Client: A tryptophan on one of the target's strands stands out in a site otherwise made of helices and loops. The target is a bacterial bifunctional deaminase-reductase C-terminal domain-containing protein, possibly just one domain of it.

Its sequence is: MGKVVSALSMSLDGFVADEHDGVAELIGWYQNGDVEITSADPRWTFHVTEASAVFLRAALAGVGALICGRRLFDLTNGWNGRHPAGCSIFVVSHSLPTGWPRDDVPVTFYPDAMAALDAAQAEAGDKTVAVSTPTITRQYLDAGLLDELTVSLVPVLLGEGTRFFGSLTVAPIRLTGPEVIEGRGVTHLTYRVLR

The starting 83-residue minibinder is: SKEDYEEALKIVERILEKFRKKFKEKGMNEEPFKFVERDLLGLLERFERRGRPLEDFLKKLKKYVKFFIPLYGLEDDEDEILR

In silico complex, binder last:
């Protein structure tokens, strides 16, 4: 059974979005280098440094399912039905958004994070289940169900916003690592969660 | 400078107007446009406050707009949006 991982770009002071839900300060590394990475959907093409290409190729190739929350789904329009990793999308939501589900795309909805994980693991098999939402990440951390955390750490202080980590009920949670890949304007830090 | 800020504002408003038009044409929910709008206006606010060179702001703006394009299926409209 594959790993359950969470990976997000984050400010040095722990935020994955600013006080306006914006991500502009955190995503520059996807387009700041000369190495072209064409994802599973060719509409998603990145231009990264060689170091970040090592990280990004591994991250995209290994993912068999993506879990996200309703807020991220709404903001991204569900990646127009096709995530760059080329996998099915499992959305945690108490209700269906207007115009969903759609029969032509692999996006499905679940009433809670545990139902989404069960379905995502079944789909992913031995591939990675990626979690793209901090609140769901914290739920899996609290339940002992998250195997790996990656922080693409950007040298910026946002001051306010959406925390990657907070309100953990079983803290302290110990980590091993990190494996470090230093890019341009980002450091990719991968930690394993100790259980 | 004042001139640089006014130019940056015109460019951001033009880009946002093009996103708004394309989102209406696609019948998209309001939330994706609000996300783009807040992010781009936030970039502009920080540009004004920090007094950085206009060229640096425009490079950052272009990269950010290119990030949004595939999220919303606007690849055929990229040149028009960035023009």
């Amino acid at each position: 059974m594959g790993k359950v991982v969470s990976a997000l770009s984050m400010s040095l002071d722990g935020f994955v979005a600013d006080e306006h839900d914006g991500v502009a300060e955190l995503i520059g590394w996807y387009q700041n280098g000369d190495v072209e990475i064409t994802s599973a959907d060719p509409r998603w093409t990145f231009h990264v440094t060689e170091a970040s290409a090592v990280f990004l190729r591994a991250a995209l190739a290994g993912v068999g399912a993506l879990i996200c929350g309703r807020r991220l789904f709404d903001l991204t329009n569900g990646w127009n039905g096709r995530h760059p990793a080329g996998c099915s999308i499992f959305v945690v939501s108490h209700s269906l958004p207007t115009g969903w589900p759609r029969d032509d795309v692999p996006v499905t909805f679940y009433p809670d994070a545990m139902a989404a994980l069960d379905a995502a693991q079944a789909e992913a098999g031995d591939k990675t289940v990626a979690v793209s939402t901090p609140t769901i990440t914290r739920q899996y951390l609290d339940a002992g169900l998250l195997d790996e955390l990656t922080v693409s750490l950007v040298p910026v202080l946002l001051g306010e916003g959406t925390r990657f980590f907070g309100s953990l009920t079983v803290a302290p949670i110990r980590l091993t690592g990190p494996e470090v890949i230093e890019g341009r304007g980002v450091t990719h830090l991968t930690y394993r969660v100790l259980r | 400078s004042k001139e640089d800020y006014e130019e940056a504002l015109k460019i951001v408003e033009r880009i946002l107007e093009k996103f708004r038009k394309k989102f209406k044409e696609k019948g998209m929910n309001e939330e994706p446009f609000k996300f783009v709008e807040r992010d781009l206006l936030g970039l502009l606010e920080r540009f004004e406050r920090r007094g950085r060179p206009l060229e640096d702001f425009l490079k950052k703006l272009k990269k950010y707009v290119k990030f949004f394009i595939p999220l919303y299926g606007l690849e055929d409209d990229e040149d028009e949006i960035l023009r």

Consultant: That tryptophan is W44, and the binder meets the site mainly with its second and third helices. All structures and binding effects here are computed estimates that only experiments could confirm.

Client: The first candidate carries D39→N, in the binder's second helix. How does it fare?

Consultant: It is predicted to strengthen binding and becomes the best design so far. Both side chains touch target G22 and hydrogen-bond to the backbone of V23 and A24, but aspartate sits near the target's negative D18. The neutral amide probably relieves that repulsion. Binder N29 also gains a backbone hydrogen bond to target T98.

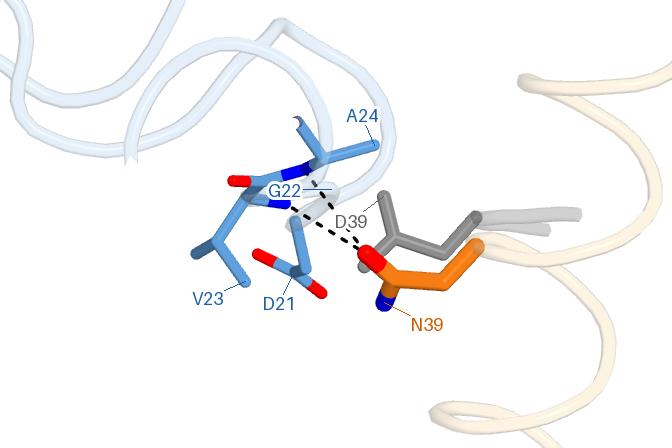
D39→N beside target G22, V23 and A24, with the old side chain gray, the new one orange and target residues blue. Here and below, any dashes link polar atoms that lie close in one sampled model; some don't hold up in repeat predictions, and the text doesn't count them.

Client: With N39 kept, what about E75→N in the fourth helix?

Consultant: Predicted affinity holds steady, so E75 stays. A salt bridge to target R82 gives way to a hydrogen bond with the backbone of R43, perhaps an even trade.

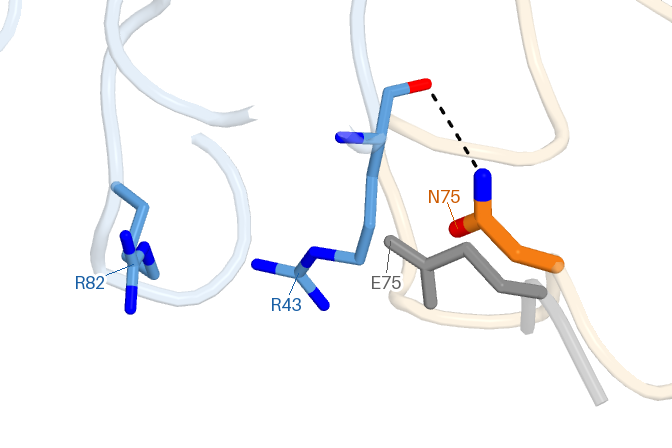
E75→N with target R43 and R82.

Client: And E31→D, in the second helix?

Consultant: It scores level with the best design so far and is left out. Glutamate rests against target D74. Aspartate adds a salt bridge to target R71 and contact with L75, but its charge lies close to D74, which may cancel the gain.

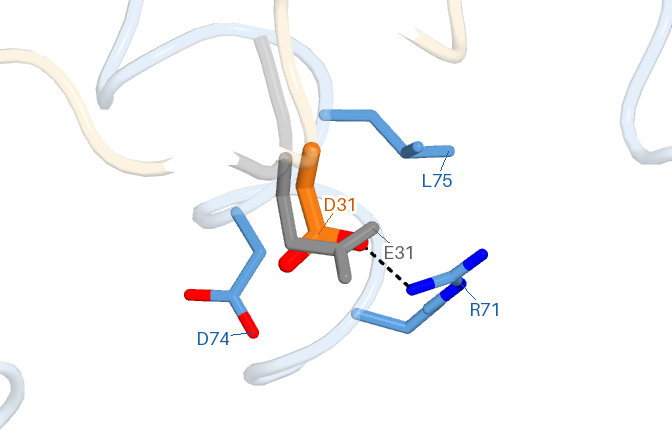
E31→D among target R71, D74 and L75.

Client: What does Y72→S do in the third helix?

Consultant: The calculation heavily disfavors it. Tyrosine hydrogen-bonds to the backbone of target L75 and lies against T76 and N77. Serine is probably too short to do either, though this candidate has no reliable modelled placement to inspect.

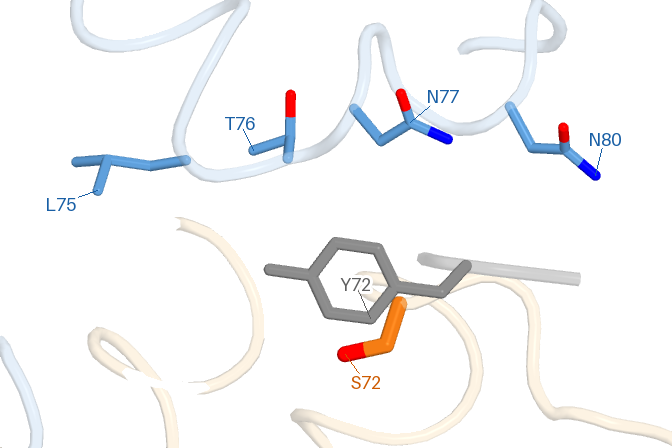
Y72→S near target L75, T76 and N77.

Client: How about F35→W, in the second helix?

Consultant: This is expected to be a stronger binder, and it is now the best design so far. Phenylalanine touches target D21 and L75. Tryptophan also reaches V23 and T76, and its ring NH can donate the new hydrogen bond to the backbone of D21, which phenylalanine cannot.

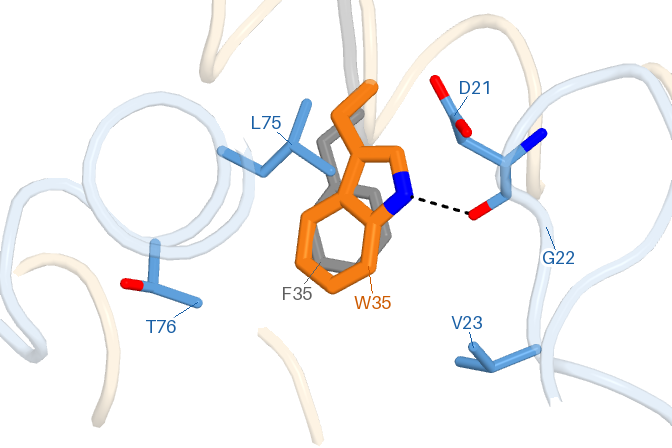
F35→W amid target D21, V23, L75 and T76.

Client: On that design, what follows from N29→L, in the loop before the second helix?

Consultant: Predicted affinity decreases, so N29 remains. Leucine cannot replace asparagine's hydrogen bond to the backbone of target T98 and finds no lasting contact. Binder E31 also shifts from target D74 to L75, so the lost bond may not be the whole explanation.

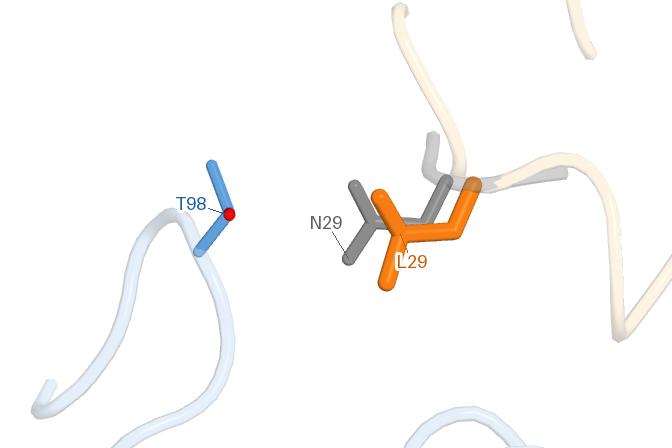
N29→L near target T98.

Client: What happens with W35→L?

Consultant: It scores far below the best design so far. Where this candidate would sit is uncertain, but leucine lacks both the donor for target D21 and the broad ring that spans V23, L75 and T76. Being hydrophobic is apparently not enough.

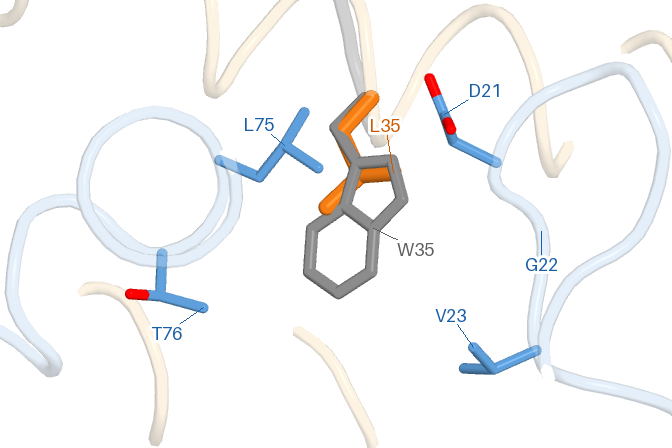
W35→L with target D21, V23, L75 and T76.

Client: And W35→E?

Consultant: That is expected to be a much weaker binder too, again with no trustworthy placement. Glutamate would give up the ring's contacts and put a negative charge by target D21 and the nonpolar V23 and L75. W35 stays.

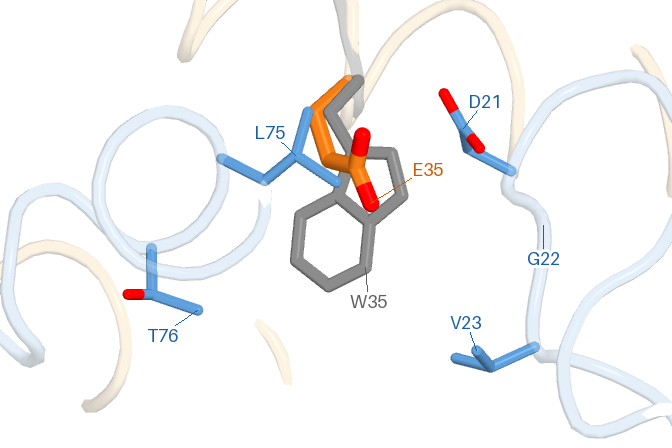
W35→E laid onto the earlier design's pose, beside target D21, V23, L75 and T76.

Client: What of L71→A, in the binder's third helix?

Consultant: Predicted affinity decreases sharply, so leucine is kept. It nestles against target W44, T76 and W79, while alanine reaches only W44. The hydrogen bond between its backbone and that of target N80 survives, pointing to lost hydrophobic contact as the likely cost. Binder Y64 also loses its hydrogen bond to target V23.

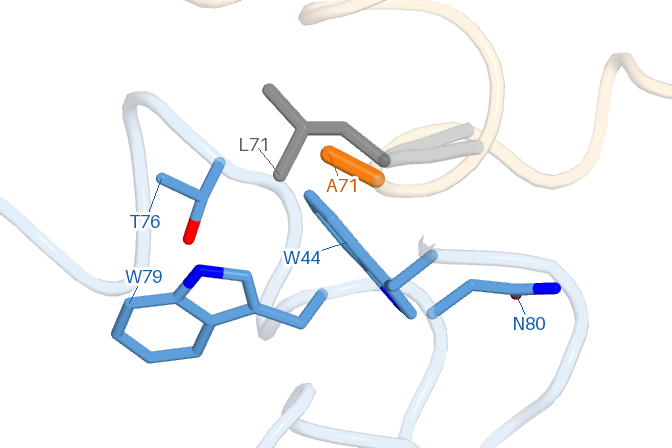
L71→A facing target W44, T76, W79 and N80.

Client: How does R50→W, in the second helix, compare?

Consultant: The calculation has no real preference, and R50 stays. Arginine's salt bridge to target E25 disappears, and tryptophan finds no consistent partner. The bridge seems dispensable, perhaps because other positive binder residues lie near E25.

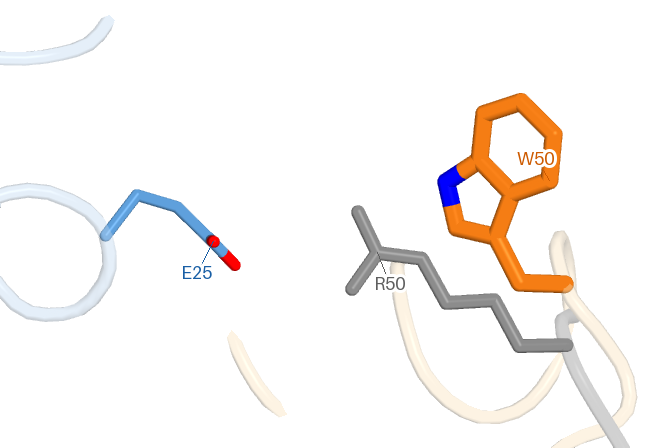
R50→W near target E25.

Client: What is the result of N39→T?

Consultant: It is predicted to weaken binding greatly, so N39 remains. Asparagine touches target G22 and bonds to the backbone of V23, whereas the shorter, branched threonine holds no steady contact. Binder Y64 and F67 lose V23 too. Removing the original charge evidently helps only if the side chain can still engage that backbone.

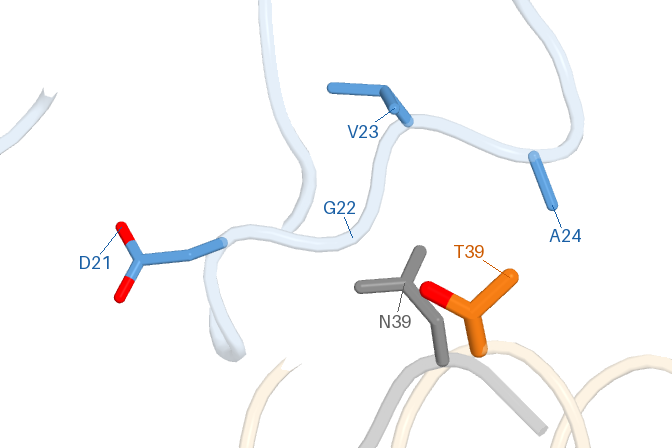
N39→T beside target G22, V23 and A24.

Client: And the charge reversal E75→K?

Consultant: It scores below the best design so far and is dropped. Glutamate forms a salt bridge with target R43 in this design, while lysine, positive like arginine, settles on no partner. Binder Y64 also loses contact with target V23 and I27, so charge may be only part of the cause.

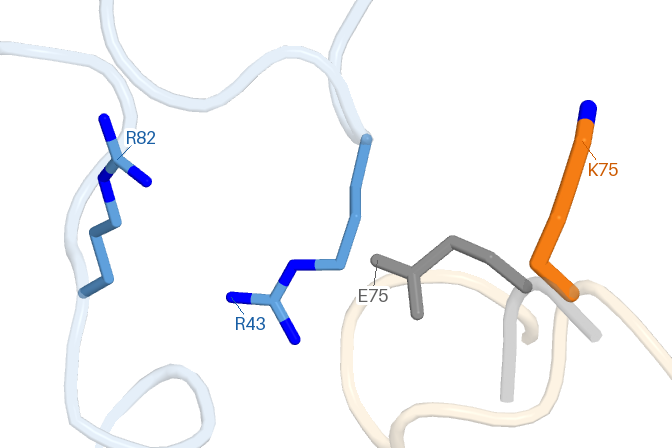
E75→K with target R43 and R82.

Client: What does Y64→G do in the third helix?

Consultant: Predicted affinity is about unchanged, and the mutation is not adopted. Tyrosine touches target V23, A24 and I27 and hydrogen-bonds to the backbone of the first two, while glycine only grazes I27. Binder N39 gains a backbone bond to A24, and N29 loses its bond to T98. Despite its contacts, tyrosine seems to add little overall.

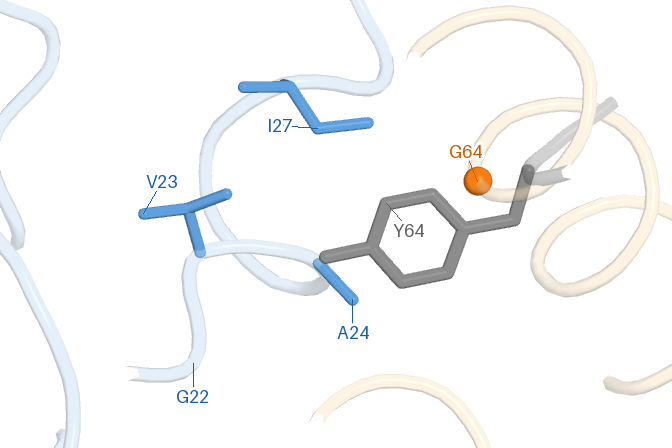
Y64→G near target V23, A24 and I27.

Client: And Y64→V?

Consultant: The calculation strongly favors it, making this the best design so far. Valine gives up tyrosine's hydrogen bonds but keeps contact with target A24 and I27. As with glycine, binder N39 bonds to A24 and N29 lets go of T98. Binder K63 and K66 also gain contact with target N32 and Q31, respectively. Plausibly, a smaller residue lets the helices settle, and valine supplies hydrophobic contact that glycine lacks.

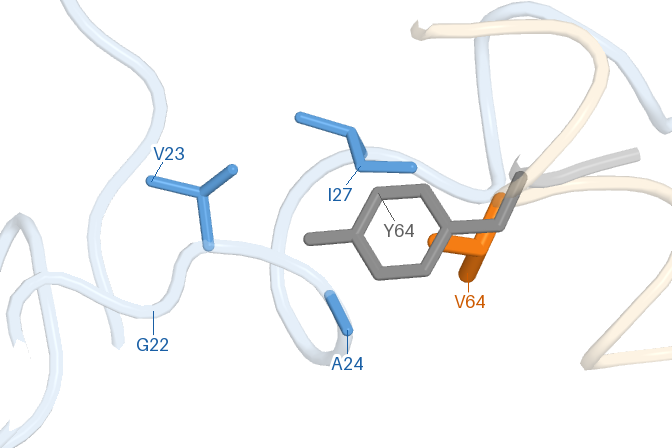
Y64→V near target V23, A24 and I27.

Client: With V64 in place, how does E31→L fare?

Consultant: It scores about the same and is not kept. Glutamate only brushes target D74 and L75, while leucine lies against both and R71. The added contact does not explain the flat result.

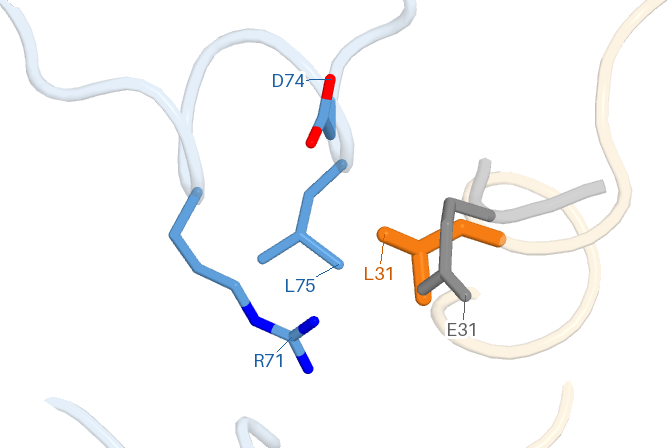
E31→L among target R71, D74 and L75.

Client: What about E75→K on this design?

Consultant: This time it is predicted to leave binding much as it is, and E75 stays. Glutamate here touches target R43 without a salt bridge, so there may be less to lose. Lysine keeps that contact and hydrogen-bonds to target T45, while binder W35 loses touch with T76.

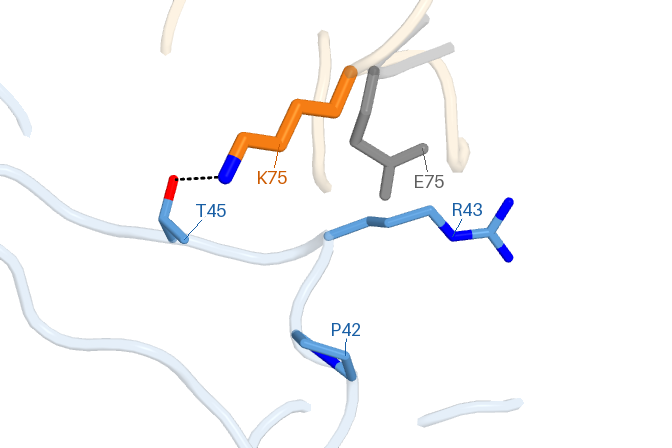
E75→K beside target P42, R43 and T45.

Client: And P32→M, in the second helix?

Consultant: It is expected to bind about as well, so P32 stays. Proline skims target D74, L75 and N77. Methionine rests on N77, and binder E31 gains a salt bridge to target R71, but binder Y72 loses N77. These changes may offset each other.

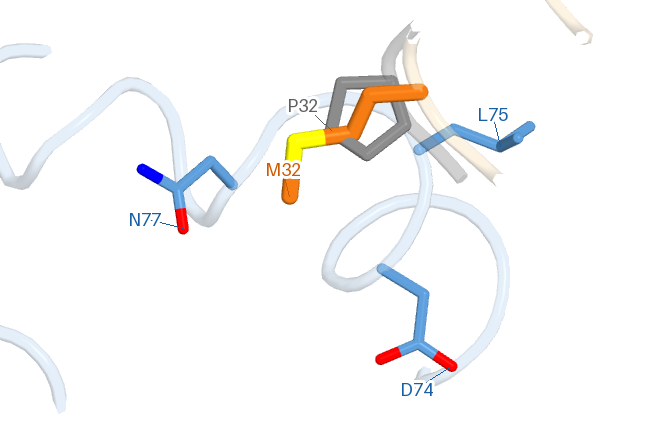
P32→M near target D74, L75 and N77.

Client: Which design is best overall?

Consultant: The one combining D39→N, F35→W and Y64→V. It scores far above the starting design, and its interface is modelled with confidence.

Its sequence is: SKEDYEEALKIVERILEKFRKKFKEKGMNEEPFKWVERNLLGLLERFERRGRPLEDFLKKLKKVVKFFIPLYGLEDDEDEILR

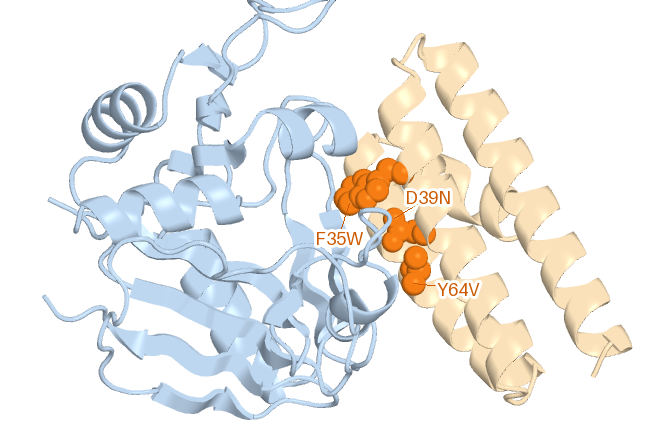
The final complex, with the target pale blue, the binder pale orange and the side chains that differ from the start as orange spheres.

Client: So what does this target want from a binder?

Consultant: The predictions favor hydrophobic contact combined with hydrogen bonds to the target's backbone. At binder position 35, they favor tryptophan, spanning target V23, L75 and T76 while bonding to D21. Position 39 suits a neutral amide that reaches the backbone of V23 and A24, and position 64 a compact hydrophobic side chain against A24 and I27. Binder L71 supplies bulk against target W44 and W79, and binder Y72 reaches the backbone of target L75.

The calculation disfavors shrinking 35, 71 or 72, placing an acid at 35 or 39, and using threonine at 39 or leucine at 29. The mutations tried at binder positions 31, 32, 50 and 75 bring no predicted gain, and lysine at 75 can be a liability, depending on the rest of the design.